Scientist: An isoleucine on a target helix sits in the middle of this site, ringed by nanobody side chains. The target is a bacterial RNA-binding S4 domain-containing protein.

Its sequence is: MIELQQFLKIVLNVSGGEAKHIIQEGLVYVNGVVETHRSRKLALEDEVEVNLEEVAGQKYRVSDFIEAQ

The starting nanobody is: EVQLVESGGGLVQPGRSLTLSCAASGFTVRDNIMGWYRQAPGKQRELVAAIILEARIYADSVKGRFTISRDNAKNSIYLQMNSLRPEDTALYYCARNSIYSDVSGWVWGQGTQVTVSS

This is the structural model for those sequences.
Amino acid sequence: MIELQQFLKIVLNVSGGEAKHIIQEGLVYVNGVVETHRSRKLALEDEVEVNLEEVAGQKYRVSDFIEAQ
Amino acid sequence: EVQLVESGGGLVQPGRSLTLSCAASGFTVRDNIMGWYRQAPGKQRELVAAIILEARIYADSVKGRFTISRDNAKNSIYLQMNSLRPEDTALYYCARNSIYSDVSGWVWGQGTQVTVSS
Repeated sequence: MIELQQFLKIVLNVSGGEAKHIIQEGLVYVNGVVETHRSRKLALEDEVEVNLEEVAGQKYRVSDFIEAQ
Repeated sequence: EVQLVESGGGLVQPGRSLTLSCAASGFTVRDNIMGWYRQAPGKQRELVAAIILEARIYADSVKGRFTISRDNAKNSIYLQMNSLRPEDTALYYCARNSIYSDVSGWVWGQGTQVTVSS
């Protein structure tokens, strides 16, 4: 399963350090609940929200991005 | 020395197909996050597709039309682009990042231009 930090690195096109910082600052919500643990494993039904001005609080449904092989 | 070399870009009409290739050296594509990103003039670089372990990730705008693949024996990734549209016009970059939870950044190729025009 993909981890929260891995997902954000890919979807936001940011470094590992940038993704870590965003998560640890409490700017990331998983299913409406703040998540500060960067290795949080994401399920296909999870919804990730990033509270940054650059993405305008956009919500990312994991299943919209991932195809399992 | 870590290198990513893209190829396969070109000018095509809408509805046509292209295959992009990226040959990697200095690391193994199997053990890394590999991706295709694109940048149109005046826009920020955006995700197109990525592959991590056995998962493939696509931007919503290309899902169903583009397919990322990995050939571990050739240490390469590919992007099959079908049903191309003018809005797919961009410079396409091959990219690598560590699969581990570390602070490392992305490594980028030089880019290959894709232009979709009537």

How do they meet?

Colleague: The structures and binding effects all come from computation, not measurement. Numbering runs sequentially along each chain, with no antibody scheme. That isoleucine is target I10, and against it lie binder I33 in CDR1, framework L47, A50, I52 and I57 in CDR2, and W106 in CDR3. CDR2 also pairs its backbone with target F65 and E67, while the CDR3 backbone hydrogen-bonds to target Q5, Q6, K9 and G16.

Scientist: What does I57F do in CDR2?

Colleague: The modelled interaction gets much weaker, so the starting design stays. Binder I57 nestles against target I10, F65 and I66, whereas the variant has no reliable placement. The aromatic ring is probably too bulky for that hydrophobic space.

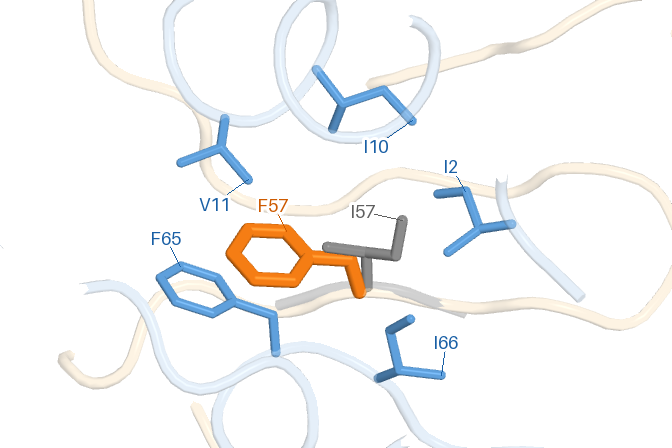
I57F is laid onto the earlier pose, with the old side chain gray, the new one orange and target I2, I10, V11, F65 and I66 blue. The close-ups each come from a single predicted structure, whose polar contacts are dashed; the text follows the consensus of the predictions, so the two can differ.

Scientist: And I99T, in CDR3?

Colleague: Predicted binding falls sharply, and the edit is dropped. Binder I99 hydrogen-bonds to target Q6 through its backbone, and with threonine no dependable complex emerges. Threonine could make the same backbone bond, so that contact doesn't explain the loss.

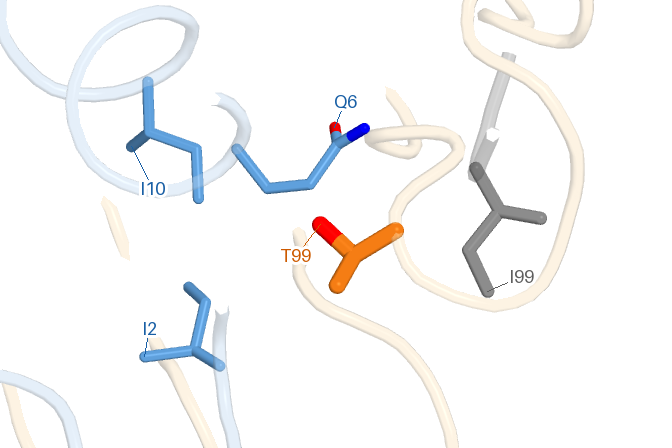
I99T is shown with target I2, Q6 and I10.

Scientist: What about S101D, further along that loop?

Colleague: It strengthens the modelled interaction and becomes the best design so far. The serine only grazes target Q5, and the aspartate lightly brushes target K9 and G16. A negative charge may suit the nearby lysine, though no salt bridge appears.

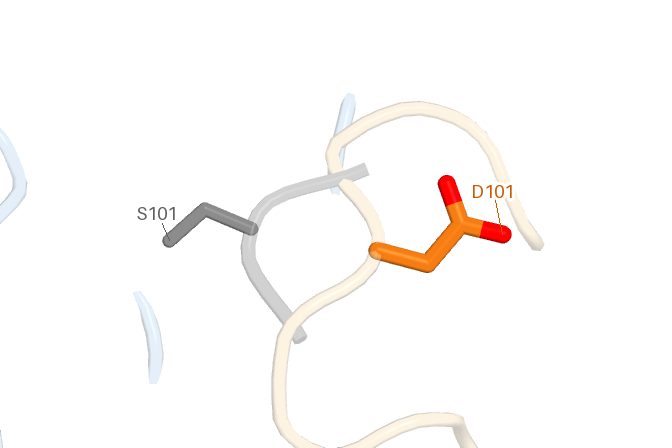
S101D is shown with the old binder laid onto the new pose and no target residue close enough to draw.

Scientist: With D101 in place, how does I99S fare?

Colleague: The modelled interaction is about the same, so I99 stays. The backbone bonds at this position shift from target Q6 and K9 to Q5 and Q6, while binder Y100 and D102 gain contact with target R38. The loop seems to adjust without a net benefit.

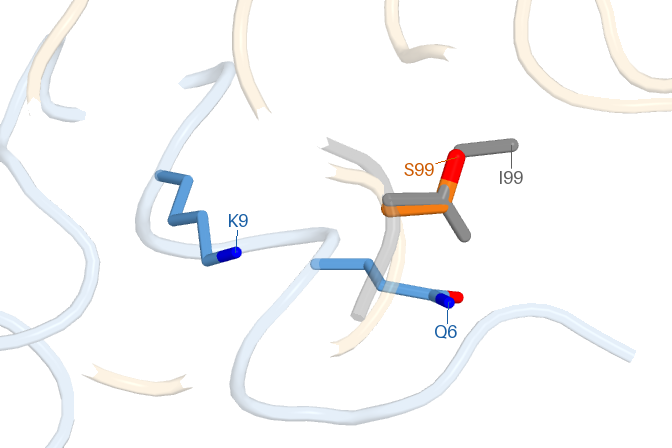
I99S appears beside target Q6 and K9.

Scientist: Back in CDR2, what comes of E54S?

Colleague: Predicted binding hardly changes, and the edit isn't kept. The backbone of binder E54 bonds to target Q69, while serine has no lasting contact. Elsewhere, binder D102 settles against target R38 and binder K63 loses its packing against target D64, changes that may offset each other.

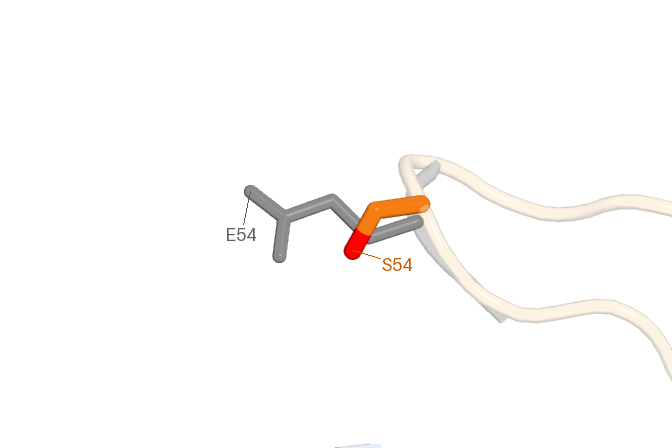
E54S is shown with no target residue near enough to draw.

Scientist: And R56I, nearby?

Colleague: The modelled interaction holds about level, so R56 remains. Isoleucine gives up the salt bridge to target E67 but keeps the backbone pairing with it, and the hydrophobic contacts around target I10 and I66 rearrange. The backbone pairing may matter more here than the charge.

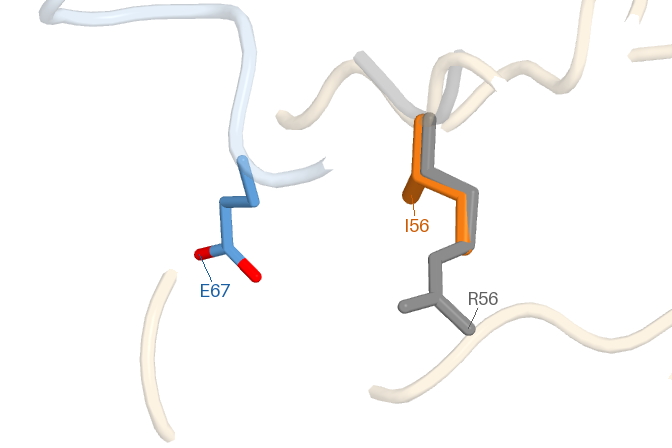
R56I is drawn with target E67.

Scientist: What happens with V103L in CDR3?

Colleague: There is little change in predicted binding, and valine is retained. Binder V103 only skims target G16 and G17, and leucine makes no consistent contact, so its extra carbon apparently finds nothing to cover.

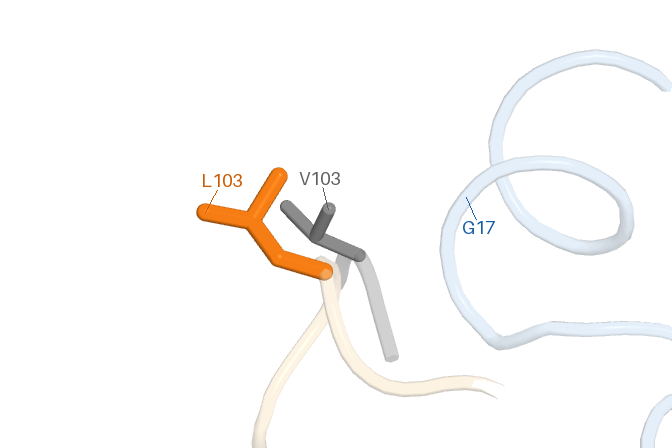
V103L is shown next to target G17.

Scientist: And V103I, which keeps valine's branching?

Colleague: The modelled interaction again stays much the same, and V103 remains. Isoleucine also lacks a stable contact in place of valine's faint ones. Target G16 and G17 have no side chains to pack against, which may explain the indifference.

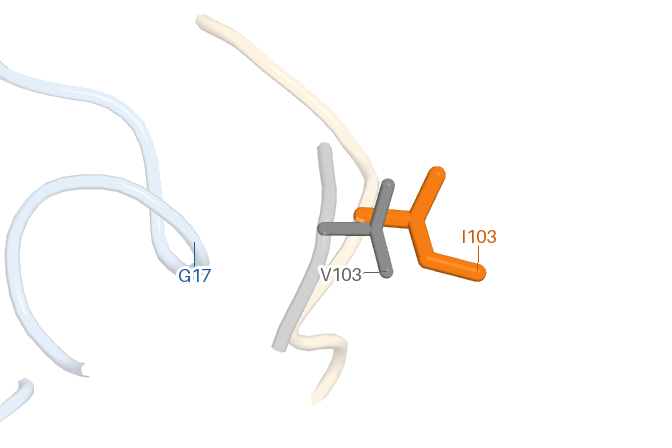
V103I is shown next to target G17.

Scientist: How does I52S turn out in CDR2?

Colleague: It weakens the modelled interaction and is set aside. Binder I52 rests against target Q6, and serine loses that contact. Binder I33, I57 and K63 pick up others, but these apparently can't make up for the nonpolar surface removed.

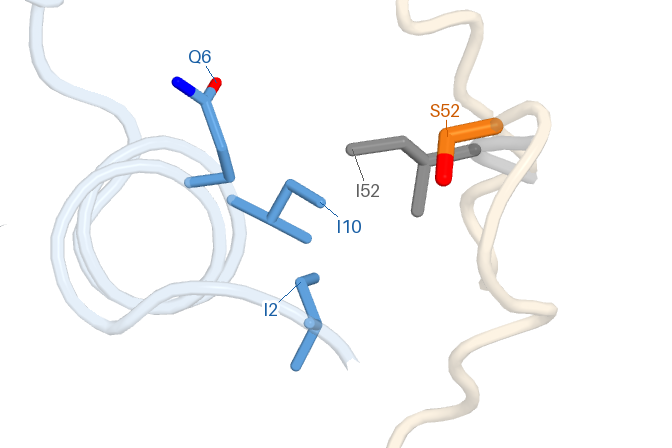
I52S appears with target I2, Q6 and I10.

Scientist: What about I33W in CDR1?

Colleague: The modelled interaction becomes far weaker, so I33 stays. Isoleucine lies directly against target I10, and the tryptophan variant can't be positioned with confidence. There is probably no room for an indole in that crowded centre.

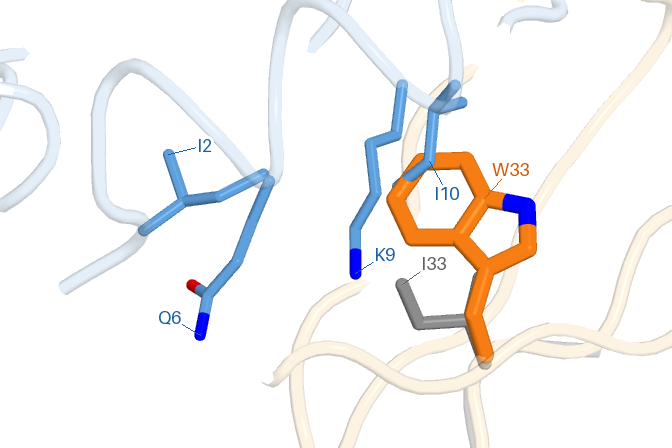
I33W is laid onto the earlier pose beside target I2, Q6, K9 and I10.

Scientist: What does I99H do?

Colleague: Predicted binding weakens, and the edit is discarded. In the best design so far, the backbone of binder I99 bonds to target Q6 and K9, and histidine keeps only the bond to Q6. Its ring may shift how the loop lies on the helix.

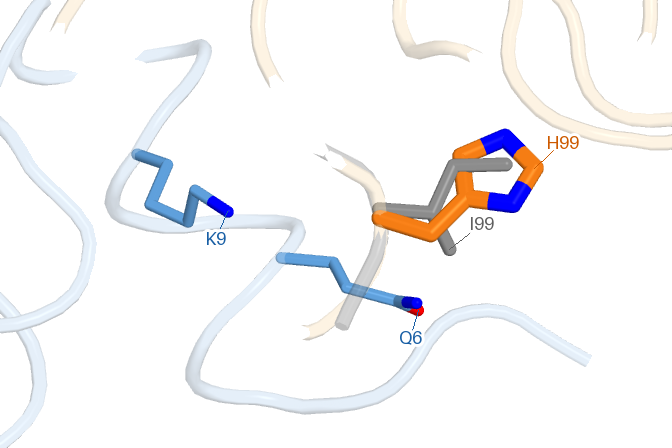
I99H is drawn with target Q6 and K9.

Scientist: And A55I, in CDR2?

Colleague: The modelled interaction gets stronger, and A55I joins S101D in the best design so far. Alanine scarcely reaches target Q69, but isoleucine packs against target I2 and I66, and binder L47 now meets target F65. The larger side chain seems to extend the hydrophobic patch over surface that alanine leaves uncovered.

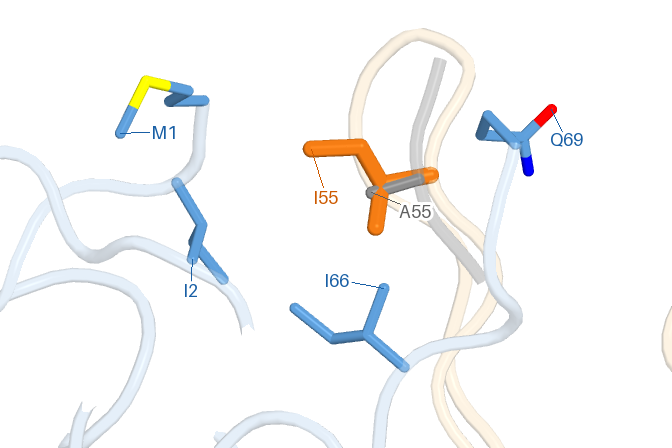
A55I is shown among target M1, I2, I66 and Q69.

Scientist: On that design, what follows from W106Q in CDR3?

Colleague: A weaker modelled interaction, so the tryptophan stays. Binder W106 covers target K9, I10 and V14 and hydrogen-bonds to the backbones of K9 and V14. Glutamine bonds to target N13 and still touches V14, but leaves K9 and I10, and binder S104 loses its backbone bond to target G16. An amide probably can't replace the broad face of the ring.

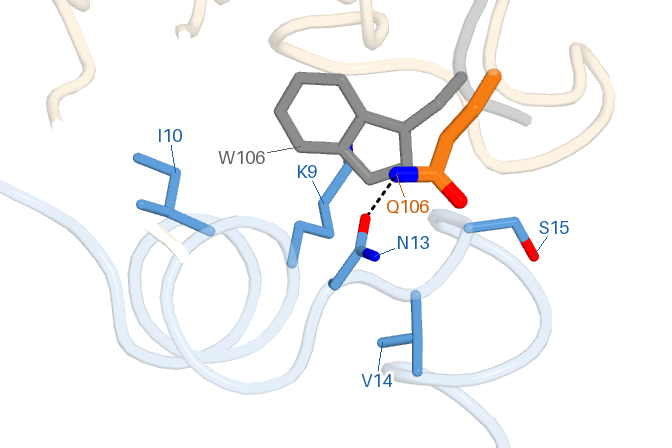
W106Q appears with target K9, I10, N13, V14 and S15.

Scientist: How does I99Y compare?

Colleague: Binding is predicted to weaken, and I99 is kept. Tyrosine preserves the backbone bond to target Q6 and adds packing there. However, binder D102 stops packing against target K20, and the bond between binder S104 and target G16 disappears. The local gain seems to cost contacts further along CDR3.

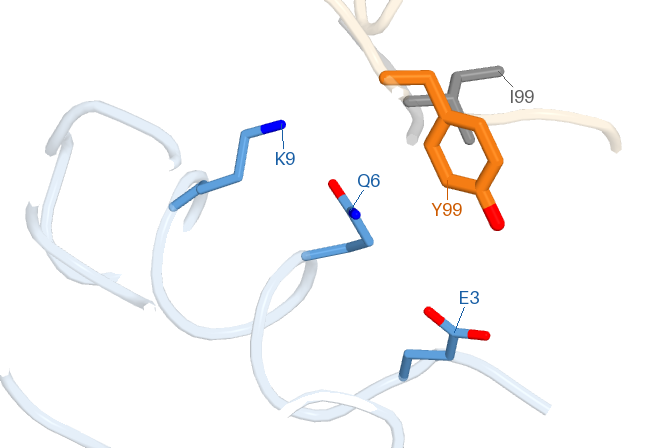
I99Y is shown with target E3, Q6 and K9.

Scientist: What about D102K, in the same loop?

Colleague: The modelled interaction weakens greatly, so D102 stays. The aspartate pairs its backbone with target G17, lies against target K20 and R38, and forms a salt bridge with R38. Lysine yields no trustworthy complex, plausibly because it brings a positive charge to an already positive patch.

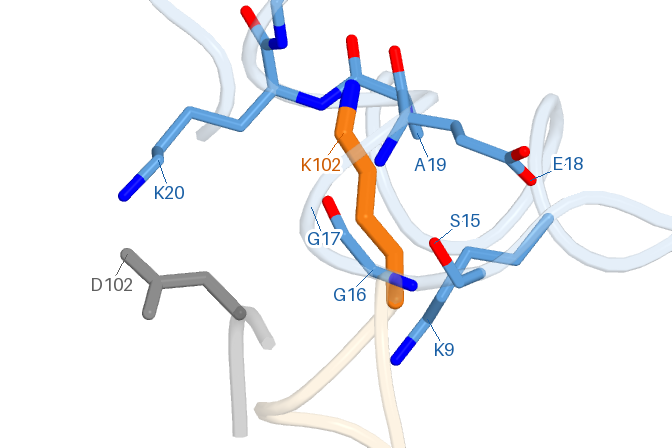
D102K is laid onto the earlier pose near target K9, G16, G17, K20 and H21.

Scientist: And I99D?

Colleague: It makes the modelled interaction much weaker and isn't carried forward. Aspartate hydrogen-bonds to and packs against target Q6, where isoleucine uses only its backbone. As with tyrosine, binder D102 loses its packing against target K20, and binder S104 its bond to target G16. The loop may be displaced, but these contacts don't explain why the penalty is larger.

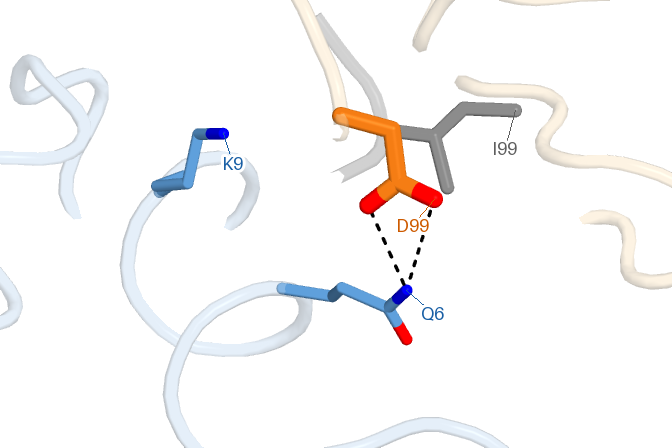
I99D is drawn beside target Q6 and K9.

Scientist: What does I57V do in CDR2?

Colleague: The modelled interaction grows stronger, making this variant the best design so far. Just before the edit, binder I57 touches target I10 and F65; valine keeps both and adds target I66. The smaller side chain may let the surfaces settle together, which would also fit the result with phenylalanine.

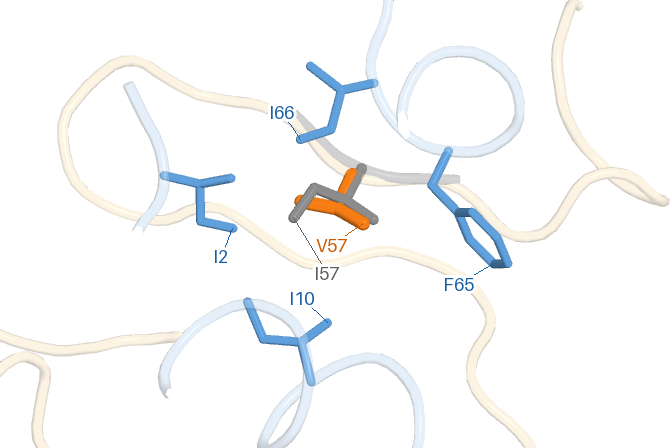
I57V appears among target I2, I10, F65 and I66.

Scientist: And next door, Y58E?

Colleague: Predicted binding is essentially unchanged, so Y58 remains. Either residue pairs its backbone with target F65. Glutamate brings a negative charge near target E67 without an evident net cost, suggesting that the backbone does most of the work here.

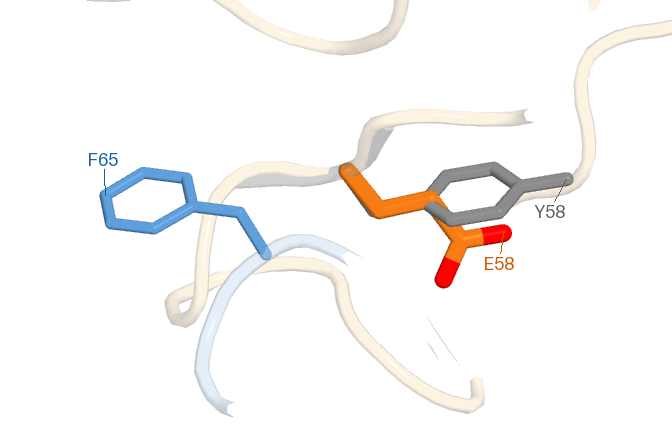
Y58E is shown with target F65.

Scientist: Which design comes out best overall?

Colleague: The one carrying A55I+I57V+S101D. Its modelled interaction is far stronger than that of the starting design, and its interface is predicted with confidence.

Its sequence is: EVQLVESGGGLVQPGRSLTLSCAASGFTVRDNIMGWYRQAPGKQRELVAAIILEIRVYADSVKGRFTISRDNAKNSIYLQMNSLRPEDTALYYCARNSIYDDVSGWVWGQGTQVTVSS

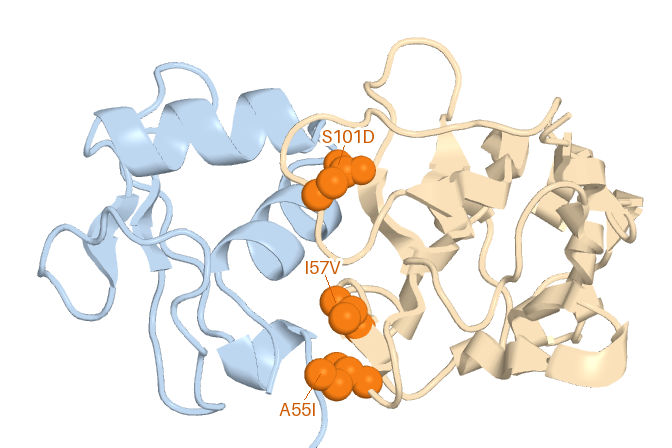
The whole final complex is shown with the target pale blue, the binder pale orange and the side chains that differ from the start as orange spheres.

Scientist: So what does this target want from a binder?

Colleague: The predictions favor a closely fitted hydrophobic surface over target I10, I2, F65 and I66. On the binder, that means isoleucine at 33, 52 and 55, valine at 57 and tryptophan at 106. They also favor aspartate at binder 101 and 102, near target K9, K20 and R38, with the CDR3 backbone bonded to target G16 and G17. Binder positions 54, 56, 58 and 103 tolerate the replacements tried.

They argue against large aromatics at binder 33 or 57, smaller polar residues at 52 or 106, and a positive charge at 102. Binder 99 is safest left as isoleucine: serine matches it, but threonine, histidine, tyrosine and aspartate all weaken predicted binding, even though the isoleucine's contacts run through its backbone.